Reshaping a minibinder against a phage head-to-tail stopper

The target is a head-to-tail stopper from Caudoviricetes, the tailed phages. The site in question is a set of beta strands and their flanking loops, with a mixture of nonpolar, polar and charged side chains. All structures and binding outcomes here are computed, and none has been measured.

The target sequence is: MPNFDPVTYPPALDNTSYRVVSAQSLSALDLSRIITFDVRLDSSPVHARLTGELREVAHDLRETTIWIGAHDRDDAGEKSEWRVDYTHEIAVWDER

The starting binder, 72 residues long, is: MKYYRVTYYIWDKKLPPEKRTPENAIEIIKMRVPHEDFDIVQKVAKRILKDYPDSDVRINLDLIEESDNENQ

Computed backbone of the complex, before any changes:
Amino acid sequence: MPNFDPVTYPPALDNTSYRVVSAQSLSALDLSRIITFDVRLDSSPVHARLTGELREVAHDLRETTIWIGAHDRDDAGEKSEWRVDYTHEIAVWDER
Amino acid sequence: MKYYRVTYYIWDKKLPPEKRTPENAIEIIKMRVPHEDFDIVQKVAKRILKDYPDSDVRINLDLIEESDNENQ
């Protein structure tokens, strides 16, 4: 649902503001920030809104790959990889 | 401990998308799912769709880590 407001169900971050950017604008400067974005779970038409710490980002011609995780050192292999259109909306939170 | 804080919102499909807000949900279901058990999130979503076949189901997922010392 494209009108799913990124802050409708905010993370438990007190006094935190956010910016909505396109996925293609994510860069190394955004690493470790908390981000929120919409995804679809595979086998159903269910829309999920995912919030986590940006760990890696890579850009291809029309696609941005986002890896999110919790902020710690013991999550090798626990990053979540998500591929989105490069114009996909990403909420980037100021805290952290 | 790493877990997803998961919230399922269930709306009637006849509700216009702009009105699909938390106060208009048929039901809101909250749970914690261990990070390694992410498959549970999708399994529960499929069960909800089965129980509410004419609904729009959406999920909020927050990846959370709590210190081991927080839960003495």

Each round makes replacements in the incumbent, the best design so far.

Round 1 makes W11V+I59Y+D62Q+E65V in the binder's first and third strands. The starting design has no reliable placement on the target, so the old residues have no known partners. The set yields a binder predicted to grip the target less firmly than the incumbent. It cannot be placed reliably either, and no contact explains the loss.

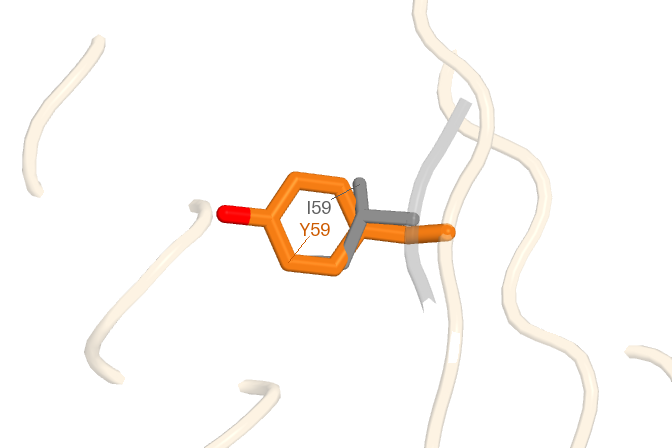
Binder replacement I59Y, with the old binder laid onto the new pose, the old side chain gray and the new orange; target residues, blue in close-ups, are too distant to draw. The close-ups each come from a single predicted structure, whose polar contacts are dashed; the text follows the consensus of the predictions, so the two can differ.

Round 2 enlarges a residue of the binder's first helix with A45V, again with no trustworthy contacts beforehand. The variant's modelled grip is no tighter or looser than before. Its position stays uncertain, and alanine is kept.

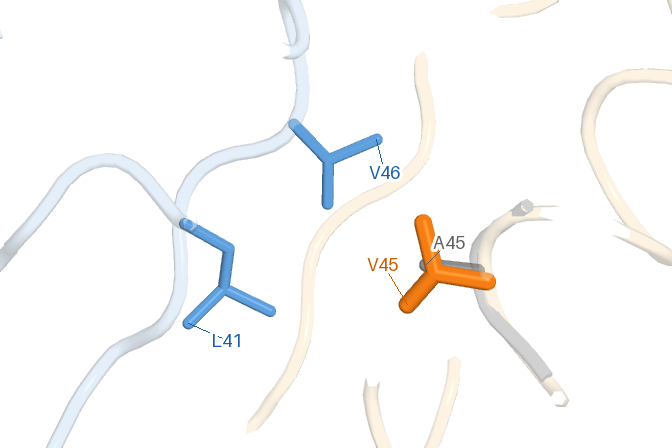
Binder replacement A45V with target L41 and V46.

Round 3 tries N60P in the third strand of the still unplaced binder. Predicted affinity comes out lower than the incumbent's. Proline lacks a backbone NH and may disturb the strand, though there is no dependable complex to check this against.

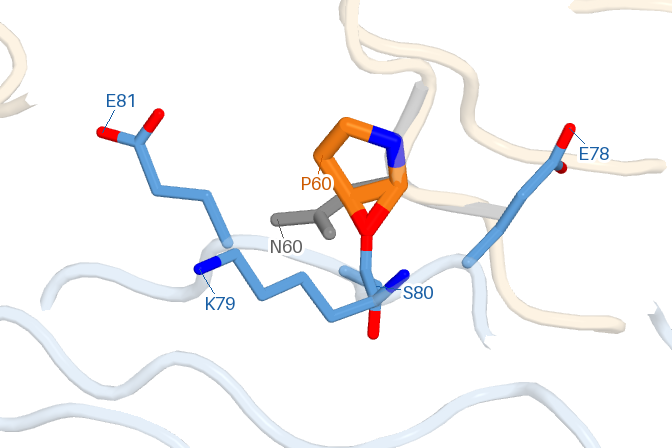
Binder replacement N60P with target E78 through E81, the old binder laid onto the new pose.

Round 4 shortens the next binder residue, whose partners are also unknown, with L61V. If this replacement is made, binding is likely to be comparable. The docking remains unresolved, and leucine stays.

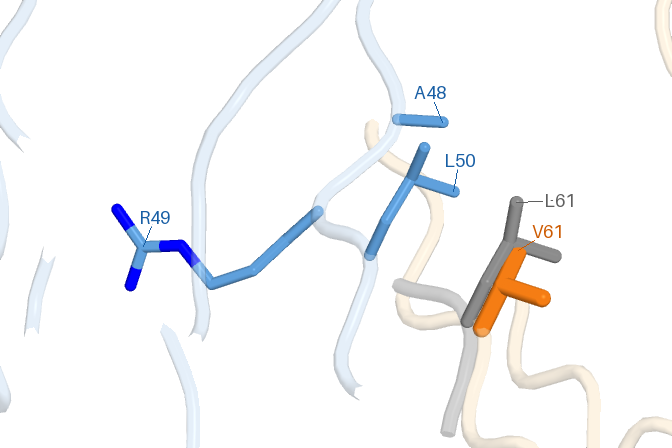
Binder replacement L61V with target A48, R49 and L50.

Round 5 makes H35K+R58E+N60L in a binder loop and the third strand, where no contacts can yet be assigned. For this set, computed binding is lower. No clear binding mode emerges to say why, and the starting design remains the incumbent.

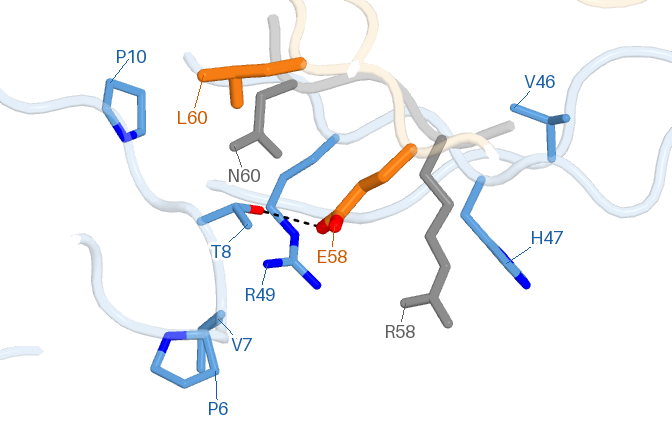
Binder replacements R58E+N60L with target residues including T8, V46, H47 and R49.

Round 6 combines Q42E+L61V+L63I, one in the helix and two in the third strand, none with established partners. This yields a binder predicted to grip more firmly, and it becomes the incumbent.

There is now a credible complex. Binder V61 makes backbone hydrogen bonds to target R49 and T51, as paired strands do, and rests its side chain on target L50. Binder I63 lies against target I68, G69 and A70. Binder E42 meets target L41 and D42, despite the latter's like charge, and hydrogen-bonds to the backbone of target S43. Beta-branched valine and isoleucine plausibly favor the strand pairing. L61V alone made no difference, so at least one other replacement matters, but we cannot say which.

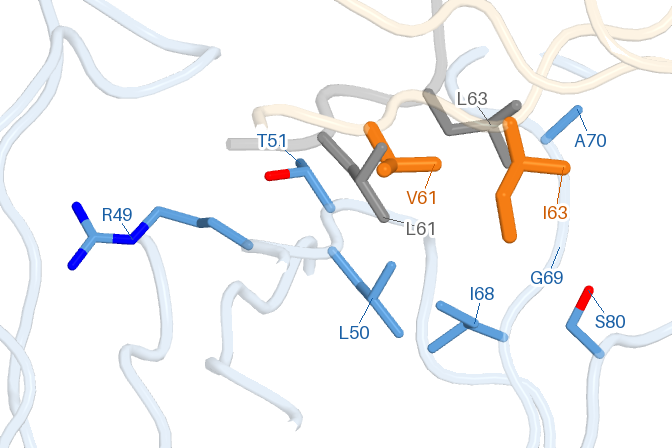
Binder replacements L63I+L61V with target R49 through T51, I68 through A70, and S80.

Round 7 makes H35L in the binder loop, where histidine hydrogen-bonds to target S80. The variant's predicted grip is far tighter than before, and leucine is carried forward. It sits against target E78, and the binder shifts. Binder Y4 gains packing against target S80, and binder D62 against target T51, while binder A45 and R58 leave target V46 and Y9, respectively. Leucine probably suits the aliphatic stem of the glutamate, though the repositioning may matter as much.

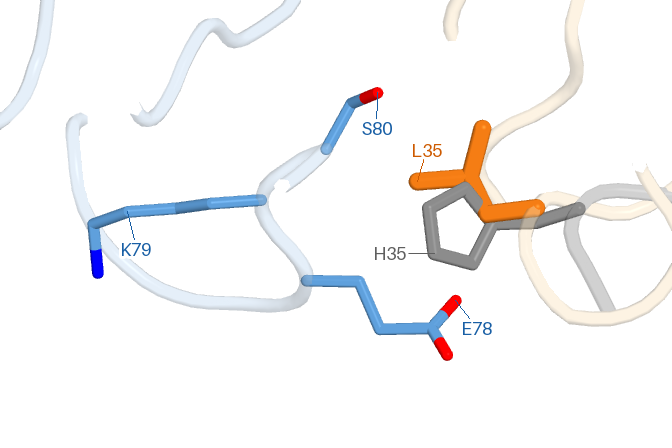
Binder replacement H35L with target E78, K79 and S80.

Round 8 uses F38G to remove a ring on the binder helix that lies against target L41 and W82. Predicted affinity is similar, and the incumbent keeps its phenylalanine. Glycine has no lasting contact, but the binder moves and its I59 gains a backbone hydrogen bond to target H47. Extra strand pairing may offset the lost packing.

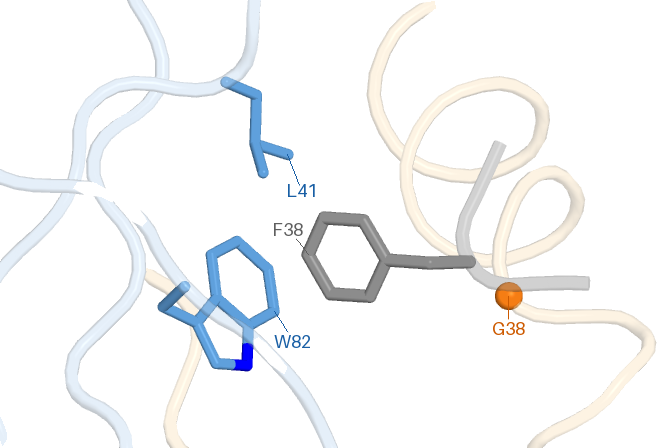
Binder replacement F38G with target L41 and W82.

Round 9 tries K2L in the binder's first strand, where lysine hydrogen-bonds to the backbone of target A76. With this replacement, binding is likely to be comparable, so it is not kept. Leucine leans on target E78 instead, binder E65 reaches target R73, and binder L49 loses target P45. It looks like an even trade.

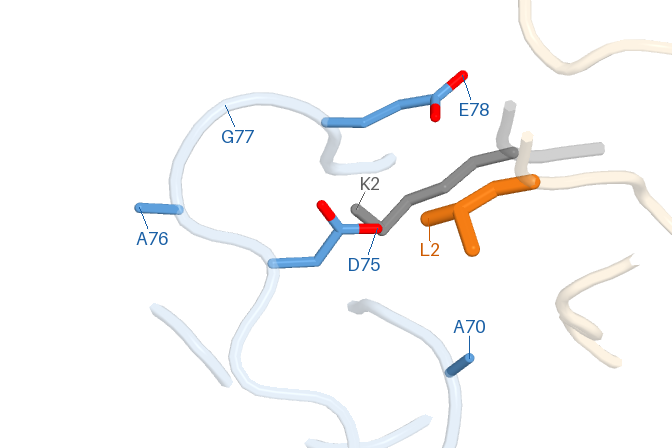
Binder replacement K2L with target A70 and D75 through E78.

Round 10 makes L35Y, replacing the binder leucine that rests on target E78. For L35Y, computed binding is far lower, and leucine stays. Tyrosine still touches that glutamate, but the binder shifts, and its Y4 and D62 lose the packing gained in round 7. Since histidine also does much worse than leucine, this spot may prefer an aliphatic side chain to a flat ring bearing polar atoms.

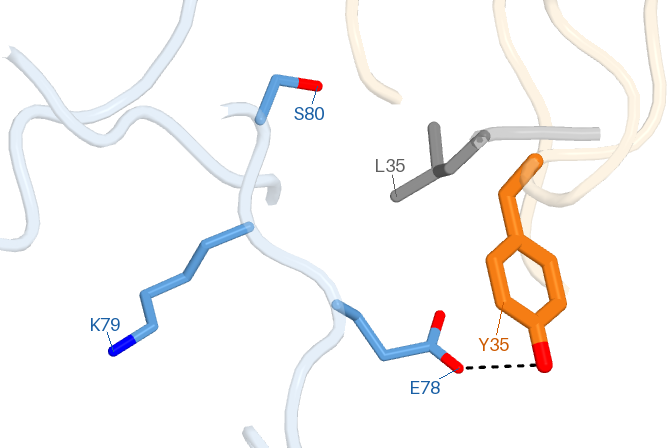
Binder replacement L35Y with target E78, K79 and S80.

Round 11 makes K2S, again replacing the lysine bonded to the backbone of target A76. This yields a binder expected to grip more firmly, and it takes over as incumbent. Serine nestles against target E78 and makes a backbone hydrogen bond to it. Leucine touched the same residue without benefit, which suggests that the hydrogen bond, perhaps allowed by the smaller side chain, is what helps.

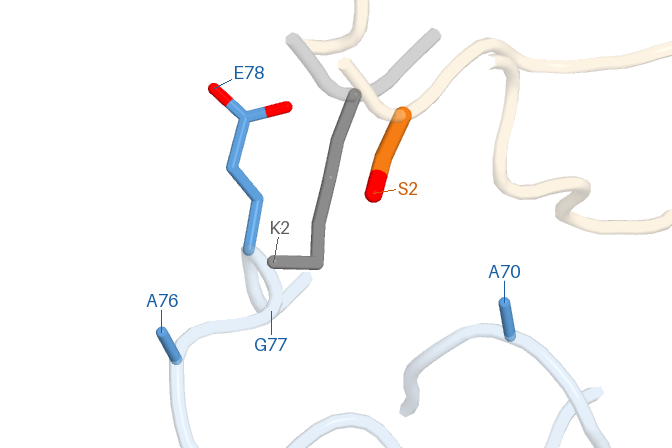
Binder replacement K2S with target A70, A76, G77 and E78.

Round 12 tries S2K+L49K+N60L. Beforehand, binder S2 bonds to target E78, binder L49 touches target V46 from the helix, and binder N60 hydrogen-bonds to target T8. The variant's modelled grip is looser than before, and it is dropped. The lysines still touch target E78 and V46, and the new leucine meets target R49, but both hydrogen bonds are gone. Undoing round 11 probably contributes, although its share is not isolated here.

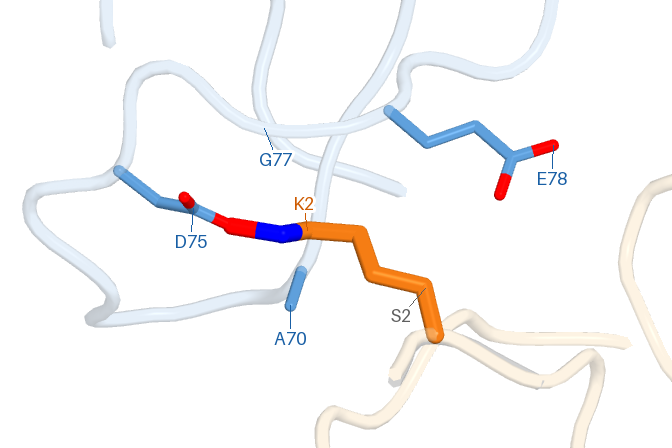
Binder replacement S2K with target A70, D75, G77 and E78.

Round 13 makes Y4F+A45V+K46E+N60D. Binder Y4, in the first strand, touches and hydrogen-bonds to target S80, and binder A45 grazes target L41. Binder K46 and N60 hydrogen-bond to target S43 and T8, respectively. Predicted affinity is higher than the incumbent's, and all four are carried forward.

Binder F4 now covers target S80 and W82, and binder V45 fits against target L41 and V46. Binder E46 has no stable partner, and binder D60 only brushes target R49. Meanwhile binder L35 adds target K79, and binder E42 gains hydrogen bonds to the backbone and side chain of target S43. Fuller nonpolar packing and these new bonds seem to outweigh the bonds surrendered, but no single replacement can be credited. A45V was neutral alone, though in a binder with no settled placement.

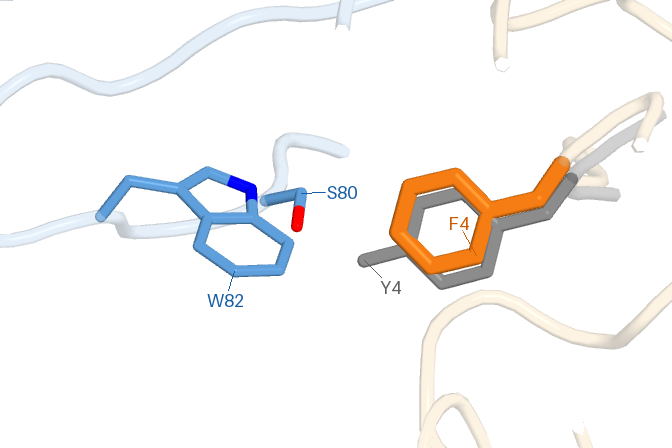
Binder replacement Y4F with target S80 and W82.

Round 14 tries E42D+I63K+E65N. Binder E42 touches target L41 and hydrogen-bonds to target D42 and S43, binder I63 covers target I68 through A70, and binder E65 sits near the like charge of target E78. If these replacements are made, binding is likely to be far poorer, so the incumbent stands.

The shorter aspartate loses target S43 but remains near the negative charge of target D42. The lysine gives up target I68 and A70, reaching instead target K79 and the backbone of E78, while the asparagine meets target D72 and D75. Binder L35 and V57 also lose target K79 and V46, respectively. Reduced reach and a charge at a nonpolar patch are both plausible causes.

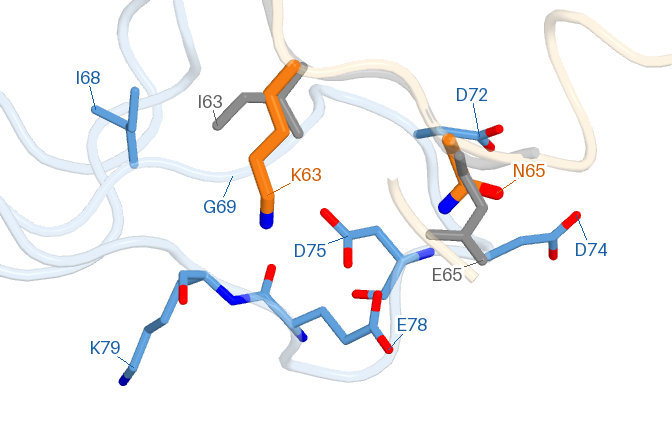
Binder replacements I63K+E65N with target residues including I68, G69, D72, D75, E78 and K79.

Round 15 makes E42Y+D60I+V61T+I63V. Binder E42 holds the target's L41 to S43 loop, binder D60 skims target R49, binder V61 rests on target L50, and binder I63 on target I68 through A70. For this set, computed binding is far lower, and nothing is kept. Tyrosine retains only target L41. The strand, however, stays paired and even adds hydrogen bonds, with binder I60 against target R49. The lost loop bonds are the most visible suspect, though a polar threonine beside target L50 could also cost something.

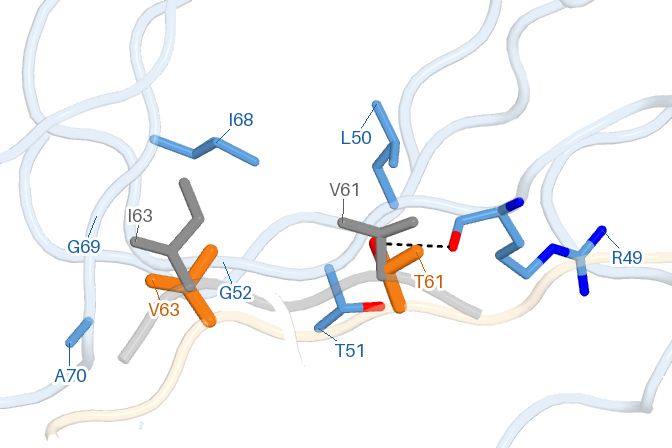
Binder replacements I63V+V61T with target R49 through G52 and I68 through A70.

Round 16 tries S2N+V45L+V61T+E65N. Binder S2 bonds to target E78, with binder E65 nearby, binder V45 touches target L41 and V46, and binder V61 pairs with the target strand. The variant's predicted grip is looser than before, and it is set aside. Binder N2 still bonds to target E78 and binder T61 stays paired, but binder L45 loses target L41, and binder E42 loses its bonds to the backbone of target D42 and S43. The larger leucine may nudge the helix away, although the four effects cannot be separated.

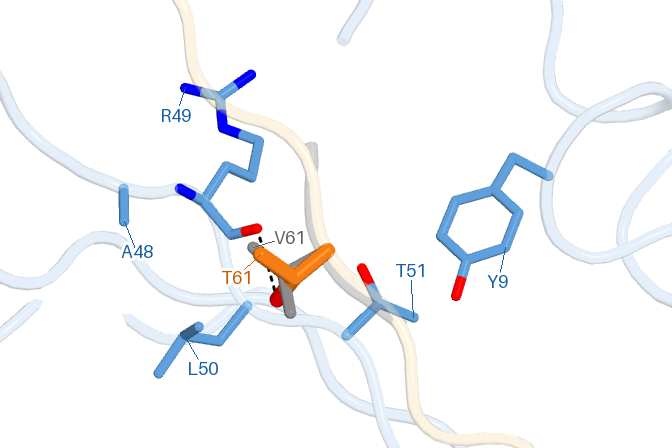
Binder replacement V61T with target Y9 and A48 through T51.

The best design is the incumbent from round 13, carrying K2S+Y4F+H35L+Q42E+A45V+K46E+N60D+L61V+L63I. It is predicted to bind far better than the start, with a confidently modelled interface.

Its sequence is: MSYFRVTYYIWDKKLPPEKRTPENAIEIIKMRVPLEDFDIVEKVVERILKDYPDSDVRIDVDIIEESDNENQ

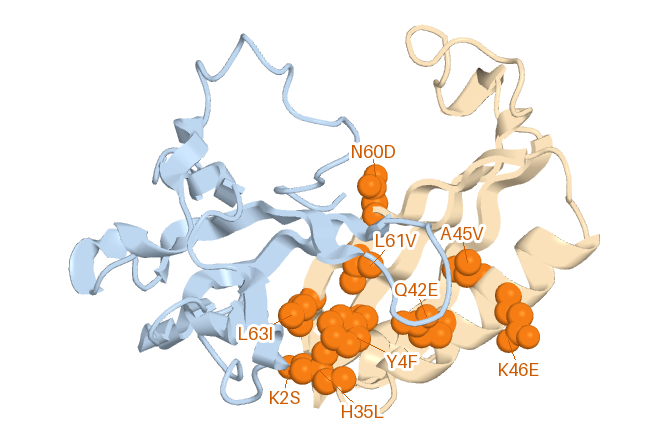
The whole final complex, with the target pale blue, the binder pale orange, and side chains that differ from the start as orange spheres.

The predictions favor a binder whose third strand pairs, through I59 and V61, with the backbone of target R49 and T51. Nonpolar side chains at binder positions 57, 59, 61 and 63 cover target V46, A48, L50 and I68 through A70. The clearest preferences, from single replacements, are leucine at binder position 35 and serine at position 2, both against target E78. Grouped replacements give less certain support to binder F4 against target W82, a compact binder V45 against target L41 and V46, and binder E42, long enough to hydrogen-bond to target S43. The ring of binder F38 appears dispensable.

The predictions argue against histidine or tyrosine at binder position 35 and proline at 60. More tentatively, they disfavor aspartate or tyrosine at 42, leucine at 45, threonine at 61 and lysine at 63, each seen only alongside other replacements.